Biochemist: The target is a methylmalonyl-CoA mutase from Nitrososphaerota, possibly just one domain, and the binder is a 68-residue miniprotein.

Target: MKQKAQTRNIKILVAKLGLDGHDRGALVLCRAFRDAGMEVIYSGLFATPERVAQIAEDEDVDAIAMSLLNGAHGTLFPRVVKALKKKKINDVLVVGGGVIPEIDHKDLIKAGVDHVFGPGTPLPTIIDHINTGVAKLRKI

Starting binder: SPYNVPAIRRFLEERQALVQAALRAGEPFAIPGMSKESLFDMLDEAEANVPALRDLAREIKAILRRVR

Backbone model:
Amino acid sequence: MKQKAQTRNIKILVAKLGLDGHDRGALVLCRAFRDAGMEVIYSGLFATPERVAQIAEDEDVDAIAMSLLNGAHGTLFPRVVKALKKKKINDVLVVGGGVIPEIDHKDLIKAGVDHVFGPGTPLPTIIDHINTGVAKLRKI
Amino acid sequence: SPYNVPAIRRFLEERQALVQAALRAGEPFAIPGMSKESLFDMLDEAEANVPALRDLAREIKAILRRVR
Repeated sequence: MKQKAQTRNIKILVAKLGLDGHDRGALVLCRAFRDAGMEVIYSGLFATPERVAQIAEDEDVDAIAMSLLNGAHGTLFPRVVKALKKKKINDVLVVGGGVIPEIDHKDLIKAGVDHVFGPGTPLPTIIDHINTGVAKLRKI
Repeated sequence: SPYNVPAIRRFLEERQALVQAALRAGEPFAIPGMSKESLFDMLDEAEANVPALRDLAREIKAILRRVR
């Protein structure tokens, strides 16, 4: 039973939040996650926190990767976590990345984001963390 | 500018049409995946930070205030 659960493909939602309008980085993530064997759902541009939580529920995702370039992460990332809690979703890995200053990382972790990747984090490192984090949630 | 103005304009104009239609029909706000509050927040951000979209954002907010 445990071995079969660990071979299940990760379903990940790549979320582009807010009014950023630039999706190239999010699409690069989608490609990298897909190449790593994940099932990838993309929110599209201009997703709201409630839209992200709704997709996560409807698709029964294992993880959400939030991407943002315009500095609104301090507001929007915690709202995604809050929307998930309102839906009683507590078995989804929530990670954030983009242009996020290191001084903001601790506040995002405190708000319930599981991990924040700094700028320039290699894609293999991000994928490794997601694989490990999802495995830990499933292992429970 | 970190804002993709053409993409944002298209997005807001599409929502403008939806909000206008709801108002004309006397129906409540009902954009899938978007609360009224989230749309106000986006419009406030556009008004404050995207000069090319200031008038559009103000116009949509005026309509949105009239929708249930």

How does it sit?

Structural biologist: Binder I8, F11 and M42 gather around target L19 and F46. The binder's N-terminal loop meets target G21 and H22, its G33–S35 loop meets T48 and E50, and its D41 pairs with target R79. All structures and binding effects here are computed, not measured.

Biochemist: With that as the reference, what about I8->A in helix 1 and D41->N in helix 2?

Structural biologist: The variant comes out far behind in the prediction, with no reliable pose. Alanine shortens a side chain touching target L19 and F46, and asparagine removes the charge facing R79.

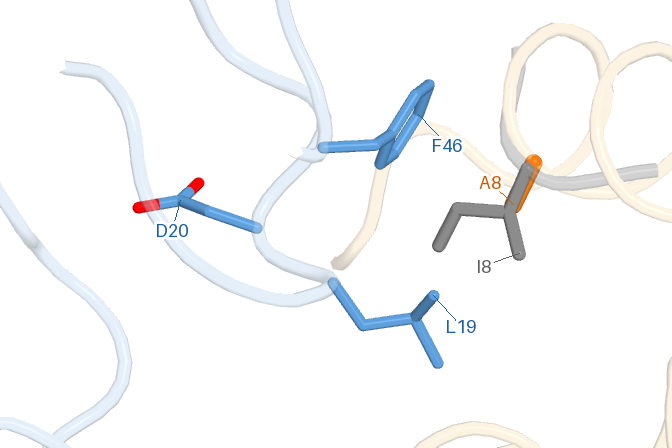
I8->A overlaid on the reference pose near target L19 and F46, with the old side chain gray, the new orange and target residues blue. Throughout, dashed lines are the polar contacts of just the one model drawn; the discussion ignores those that don't recur across predictions.

Biochemist: D41->N with S1->Q at the N-terminus?

Structural biologist: It is much less likely to bind, by the model, and its placement is uncertain. Binder S1 only grazed target H22, so the missing salt bridge is a suspect, though neither swap is isolated.

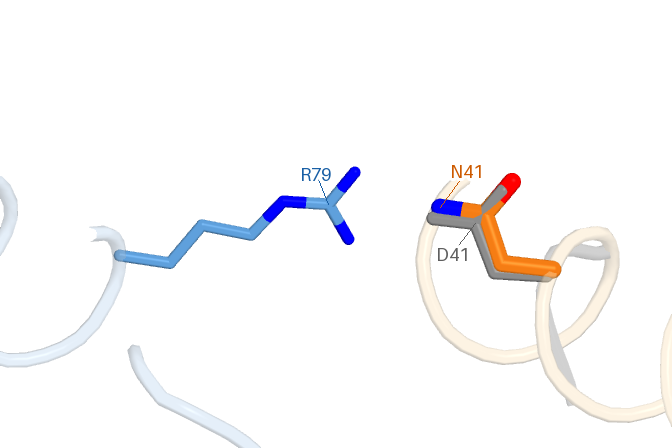
D41->N overlaid beside target R79.

Biochemist: Y3->F and N4->R in the first loop?

Structural biologist: They are predicted to weaken binding, leaving the pose unresolved. Binder Y3, against target L19, loses its hydroxyl. N4 hydrogen-bonded to target G21's backbone, where arginine may be too long.

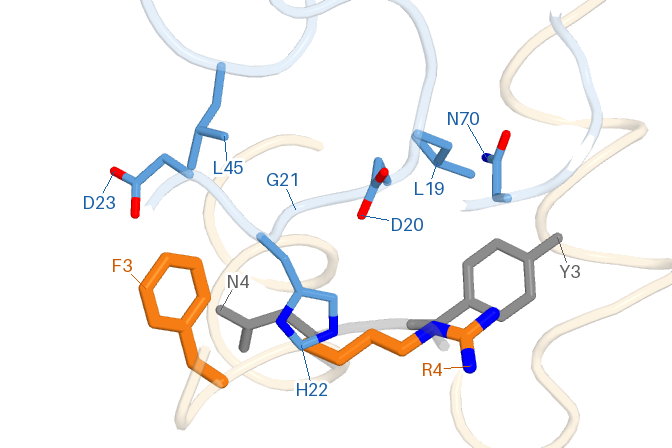
Y3->F and N4->R overlaid near target L19, G21 and H22.

Biochemist: I8->A with M42->F in helix 2?

Structural biologist: The modelled interface improves, making this the reference. Binder F42 keeps methionine's contacts with target G18, L19 and F46 and adds T48, while A8 touches only L19. The broad ring may fill this patch better, with alanine making room.

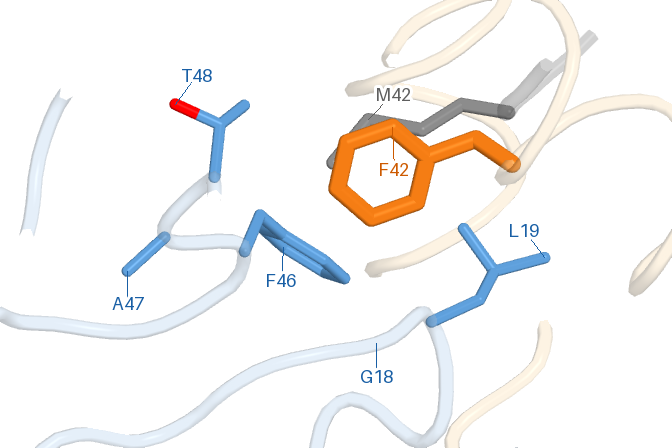
M42->F among target G18, L19, F46 and T48.

Biochemist: S1->Q and D41->N again, plus A7->R in helix 1?

Structural biologist: This comes out ahead in the prediction and becomes the reference. Where alanine barely reached target G21 and F46, R7 hydrogen-bonds to G21's backbone, forms a salt bridge with D23 and lies against L45. Binder N41 holds target R79 by a hydrogen bond. Binder Q1's backbone bonds to target H22, while P2 loses that bond and N4 loses its bond to G21. Arginine plausibly drives the gain, but the background also differs from the earlier pairing.

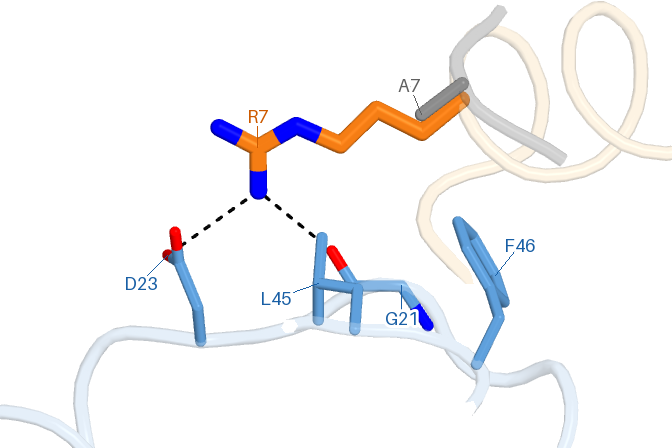
A7->R beside target G21, D23 and L45.

Biochemist: R7->Q and L12->A in helix 1, with F42->K?

Structural biologist: They are predicted to destabilize the complex greatly, and no dependable pose emerges. Glutamine lacks the charge for target D23, alanine offers L19 less than leucine did, and lysine brings charge to a greasy patch.

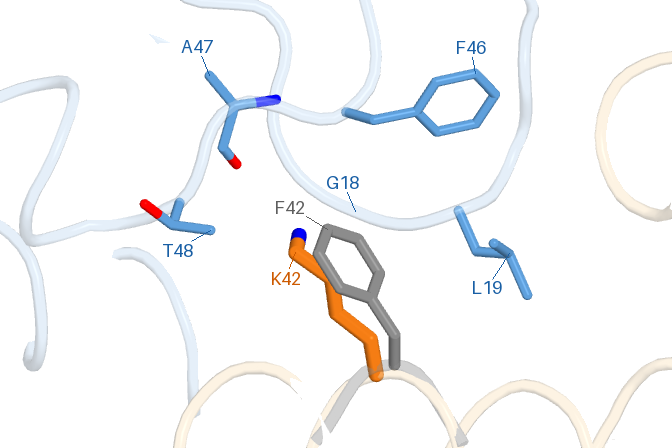
F42->K overlaid near target L19 and F46.

Biochemist: A8->I, L12->V and L18->K, all in helix 1?

Structural biologist: The modelled interface deteriorates sharply, without a clear pose. Binder A8 and L12 both touched target L19, and beta-branched replacements may fit poorly there. Binder L18 had no steady target contact.

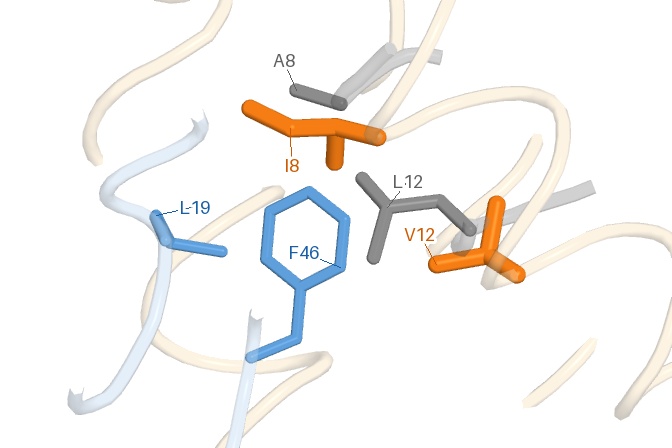
A8->I and L12->V near target L19 and F46.

Biochemist: E45->R in helix 2 and L53->F in helix 3?

Structural biologist: Binding is predicted to weaken greatly, and the model cannot place the binder confidently. Its E45 rested on target L19 and hydrogen-bonded to that backbone and N70. Arginine reverses the charge and cannot accept hydrogen bonds as glutamate does. Binder L53 made no lasting contact.

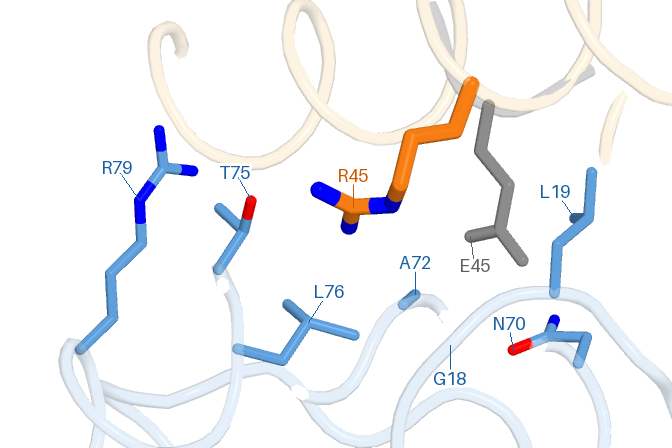
E45->R overlaid near target L19, N70 and R79.

Biochemist: L12->H and F42->H?

Structural biologist: These fall far behind in the prediction, with no trustworthy pose. Both binder residues leaned on target L19, and histidine is probably too polar for that surface.

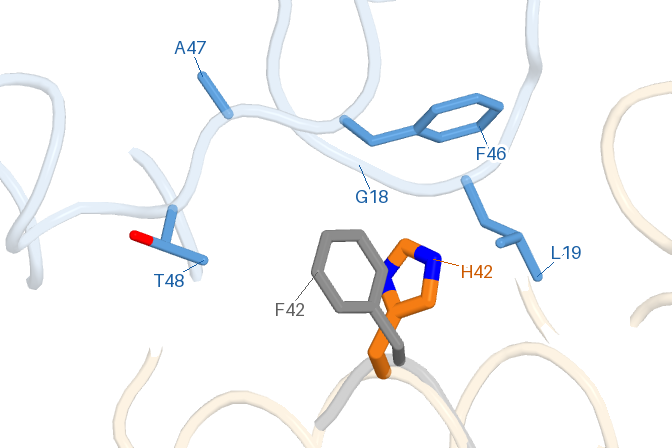
F42->H overlaid near target L19 and F46.

Biochemist: Reverting with R7->A and A8->I?

Structural biologist: That is predicted to destabilize the complex substantially. Both new side chains touch target F46, and I8 keeps L19, but arginine's links to G21, D23 and L45 vanish. Binder P2 and N4 regain their original hydrogen bonds, while Y3 and N4 leave target D20 and L12 leaves L19. The recovered contacts apparently cannot compensate.

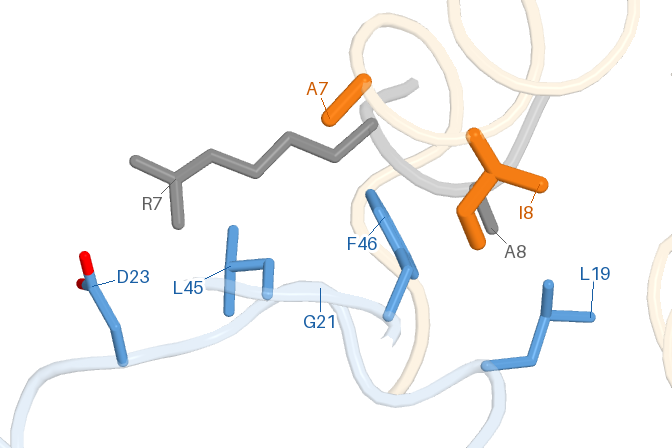
R7->A and A8->I near target L19, D23 and F46.

Biochemist: Y3->D and L53->E?

Structural biologist: Binding becomes far less likely, by the model, and the pose is uncertain. Binder Y3 lay against target L19 and D20 and hydrogen-bonded to N70. Aspartate lacks that reach and may repel D20. Contacts say little about L53.

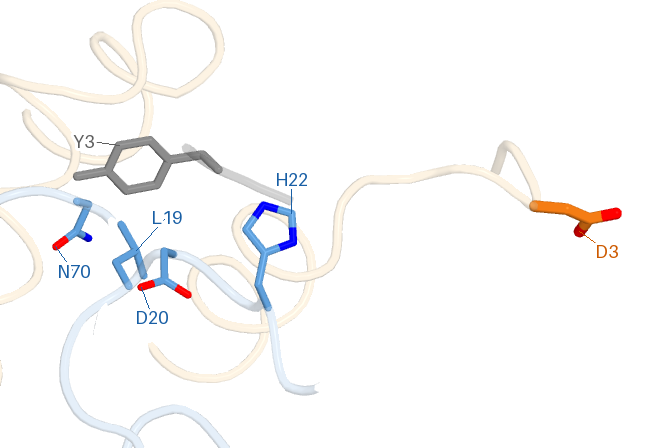
Y3->D overlaid near target L19, D20 and N70.

Biochemist: G33->T in the middle loop, with F42->M?

Structural biologist: The prediction puts it far behind, with no settled arrangement. Binder G33's backbone bonded to target T48, and a side chain may distort that approach. Methionine also gives up the ring that reached T48.

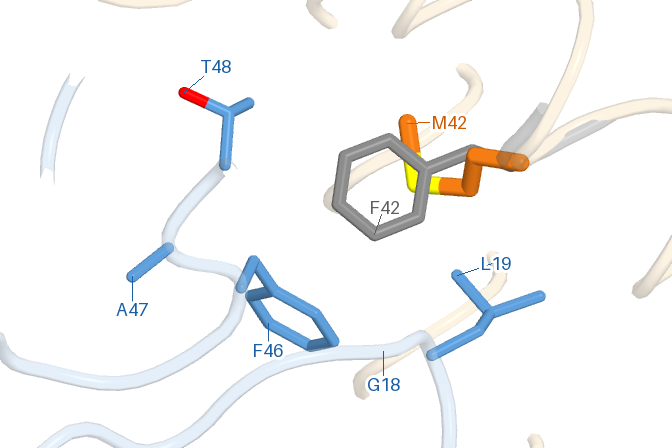
F42->M overlaid near target L19, F46 and T48.

Biochemist: Q1->E, F11->P in helix 1, and L53->M?

Structural biologist: The modelled interface deteriorates badly, and the pose is unreliable. Proline removes a ring from target L19 and F46 and probably disrupts the helix. Binder Q1 bonded to target H22 through its backbone, and L53 had no steady contact, so their roles are less clear.

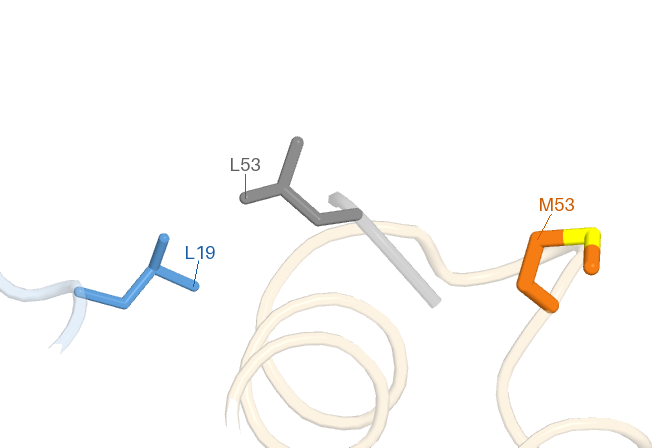
L53->M overlaid, with target L19 shown.

Biochemist: R7->K, G33->W and E45->T?

Structural biologist: Together they are predicted to weaken binding severely, leaving no credible pose. Lysine keeps the charge for target D23 but has fewer hydrogen-bond donors. Tryptophan may crowd target T48, and threonine may fall short of N70.

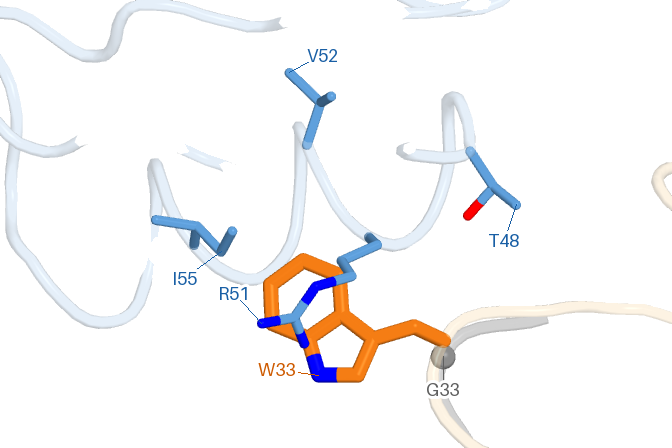
G33->W overlaid near target T48 and R51.

Biochemist: P2->T in the first loop and R15->Q in helix 1?

Structural biologist: The pair is predicted to strengthen binding and becomes the reference. Proline only brushed target D20 and H22, whereas T2 makes a backbone hydrogen bond to H22, perhaps helped by a more flexible loop. Neither residue at binder position 15 holds a steady contact, so that swap's share is unexplained.

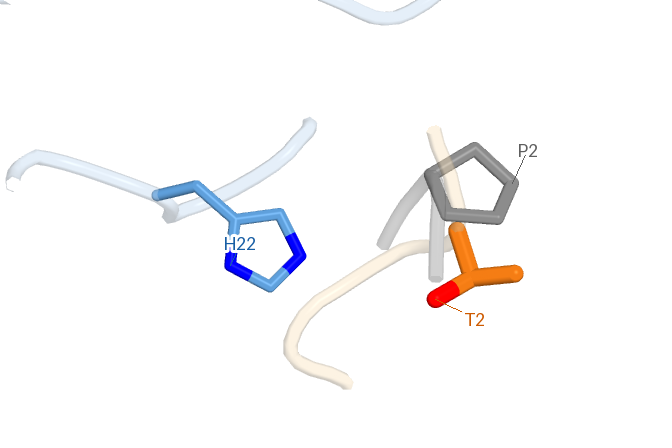
P2->T beside target H22.

Biochemist: A8->L and F11->V?

Structural biologist: This variant is far less likely to bind, by the model, and has no convincing pose. Leucine may crowd alanine's spot on target L19, while valine probably cannot span L19 and F46 as phenylalanine did.

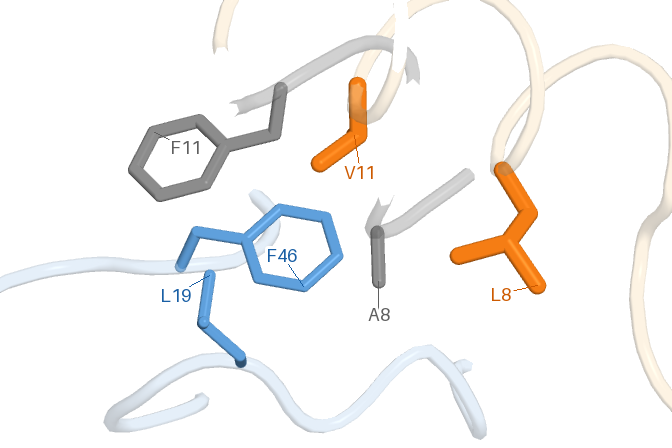
A8->L and F11->V near target L19 and F46.

Biochemist: Y3->A with F11->V?

Structural biologist: A large destabilization is predicted, with the placement in doubt. The binder loses both rings from target L19, along with tyrosine's hydroxyl, its likely link to N70.

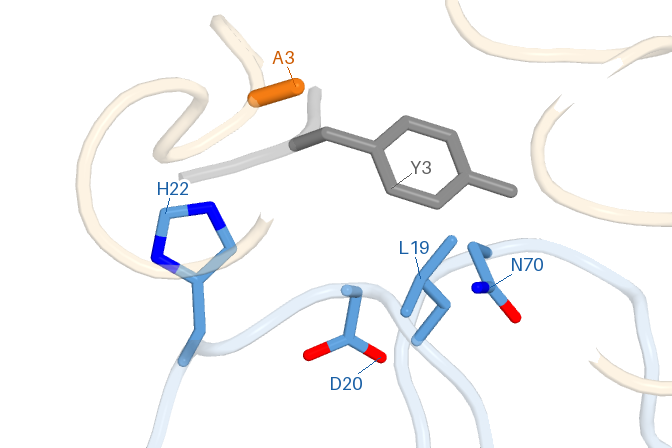
Y3->A overlaid near target L19, D20 and N70.

Biochemist: R7->A with F42->M?

Structural biologist: It trails by a wide margin in the prediction. Alanine merely grazes target F46, abandoning G21, D23 and L45, and methionine keeps G18, L19 and F46 but misses T48. Binder N4 regains its bond to target G21, but Y3 and N4 lose D20 and A8 loses L19, suggesting a wider loosening.

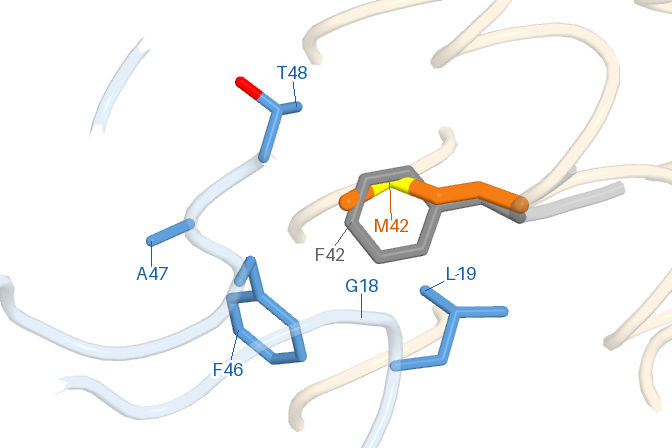
F42->M among target G18, L19, F46 and T48.

Biochemist: F42->K with A46->G in helix 2?

Structural biologist: The modelled interface deteriorates greatly. Lysine hydrogen-bonds to the backbones of target G18, F46 and A47, but the ring's packing is gone, as are the bonds from binder Y3 to target N70 and binder N41 to target R79. Burying a charge probably costs more than the new bonds repay. Glycine, like alanine, hardly touches target L19 and may loosen the helix.

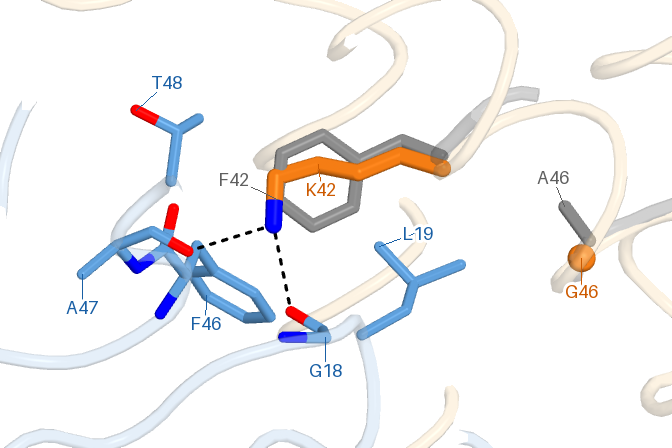
F42->K and A46->G near target G18, F46 and A47.

Biochemist: Which design is best overall?

Structural biologist: The one carrying S1->Q, P2->T, A7->R, I8->A, R15->Q, D41->N and M42->F. It comes out far ahead of the start in the prediction, with a confidently modelled interface.

Final binder: QTYNVPRARRFLEEQQALVQAALRAGEPFAIPGMSKESLFNFLDEAEANVPALRDLAREIKAILRRVR

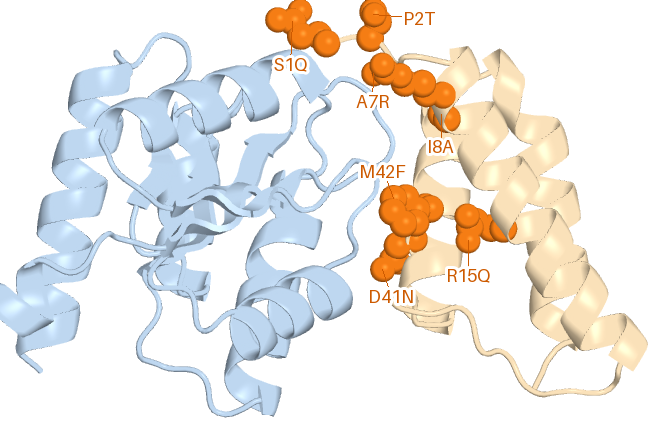
The final complex, with the target pale blue, the binder pale orange and changed side chains as orange spheres.

Biochemist: What does this target want from a binder?

Structural biologist: The predictions favor nonpolar cover for target L19 and F46: phenylalanines at binder positions 11 and 42, leucine at 12 and a small residue at 8. Around that core, they favor binder R7 for target D23 and G21, Y3 and E45 for target N70, and T2's backbone for target H22. Binder G33 fits against target T48, S35 and S38 hydrogen-bond to target E50, and E37 and N41 engage target R79.

Swaps came in groups, so individual credit is inferred. Still, the predictions argue against polar or charged residues at binder position 42, shrinking the rings at 3 and 11, adding a side chain at 33, and giving up R7 or E45.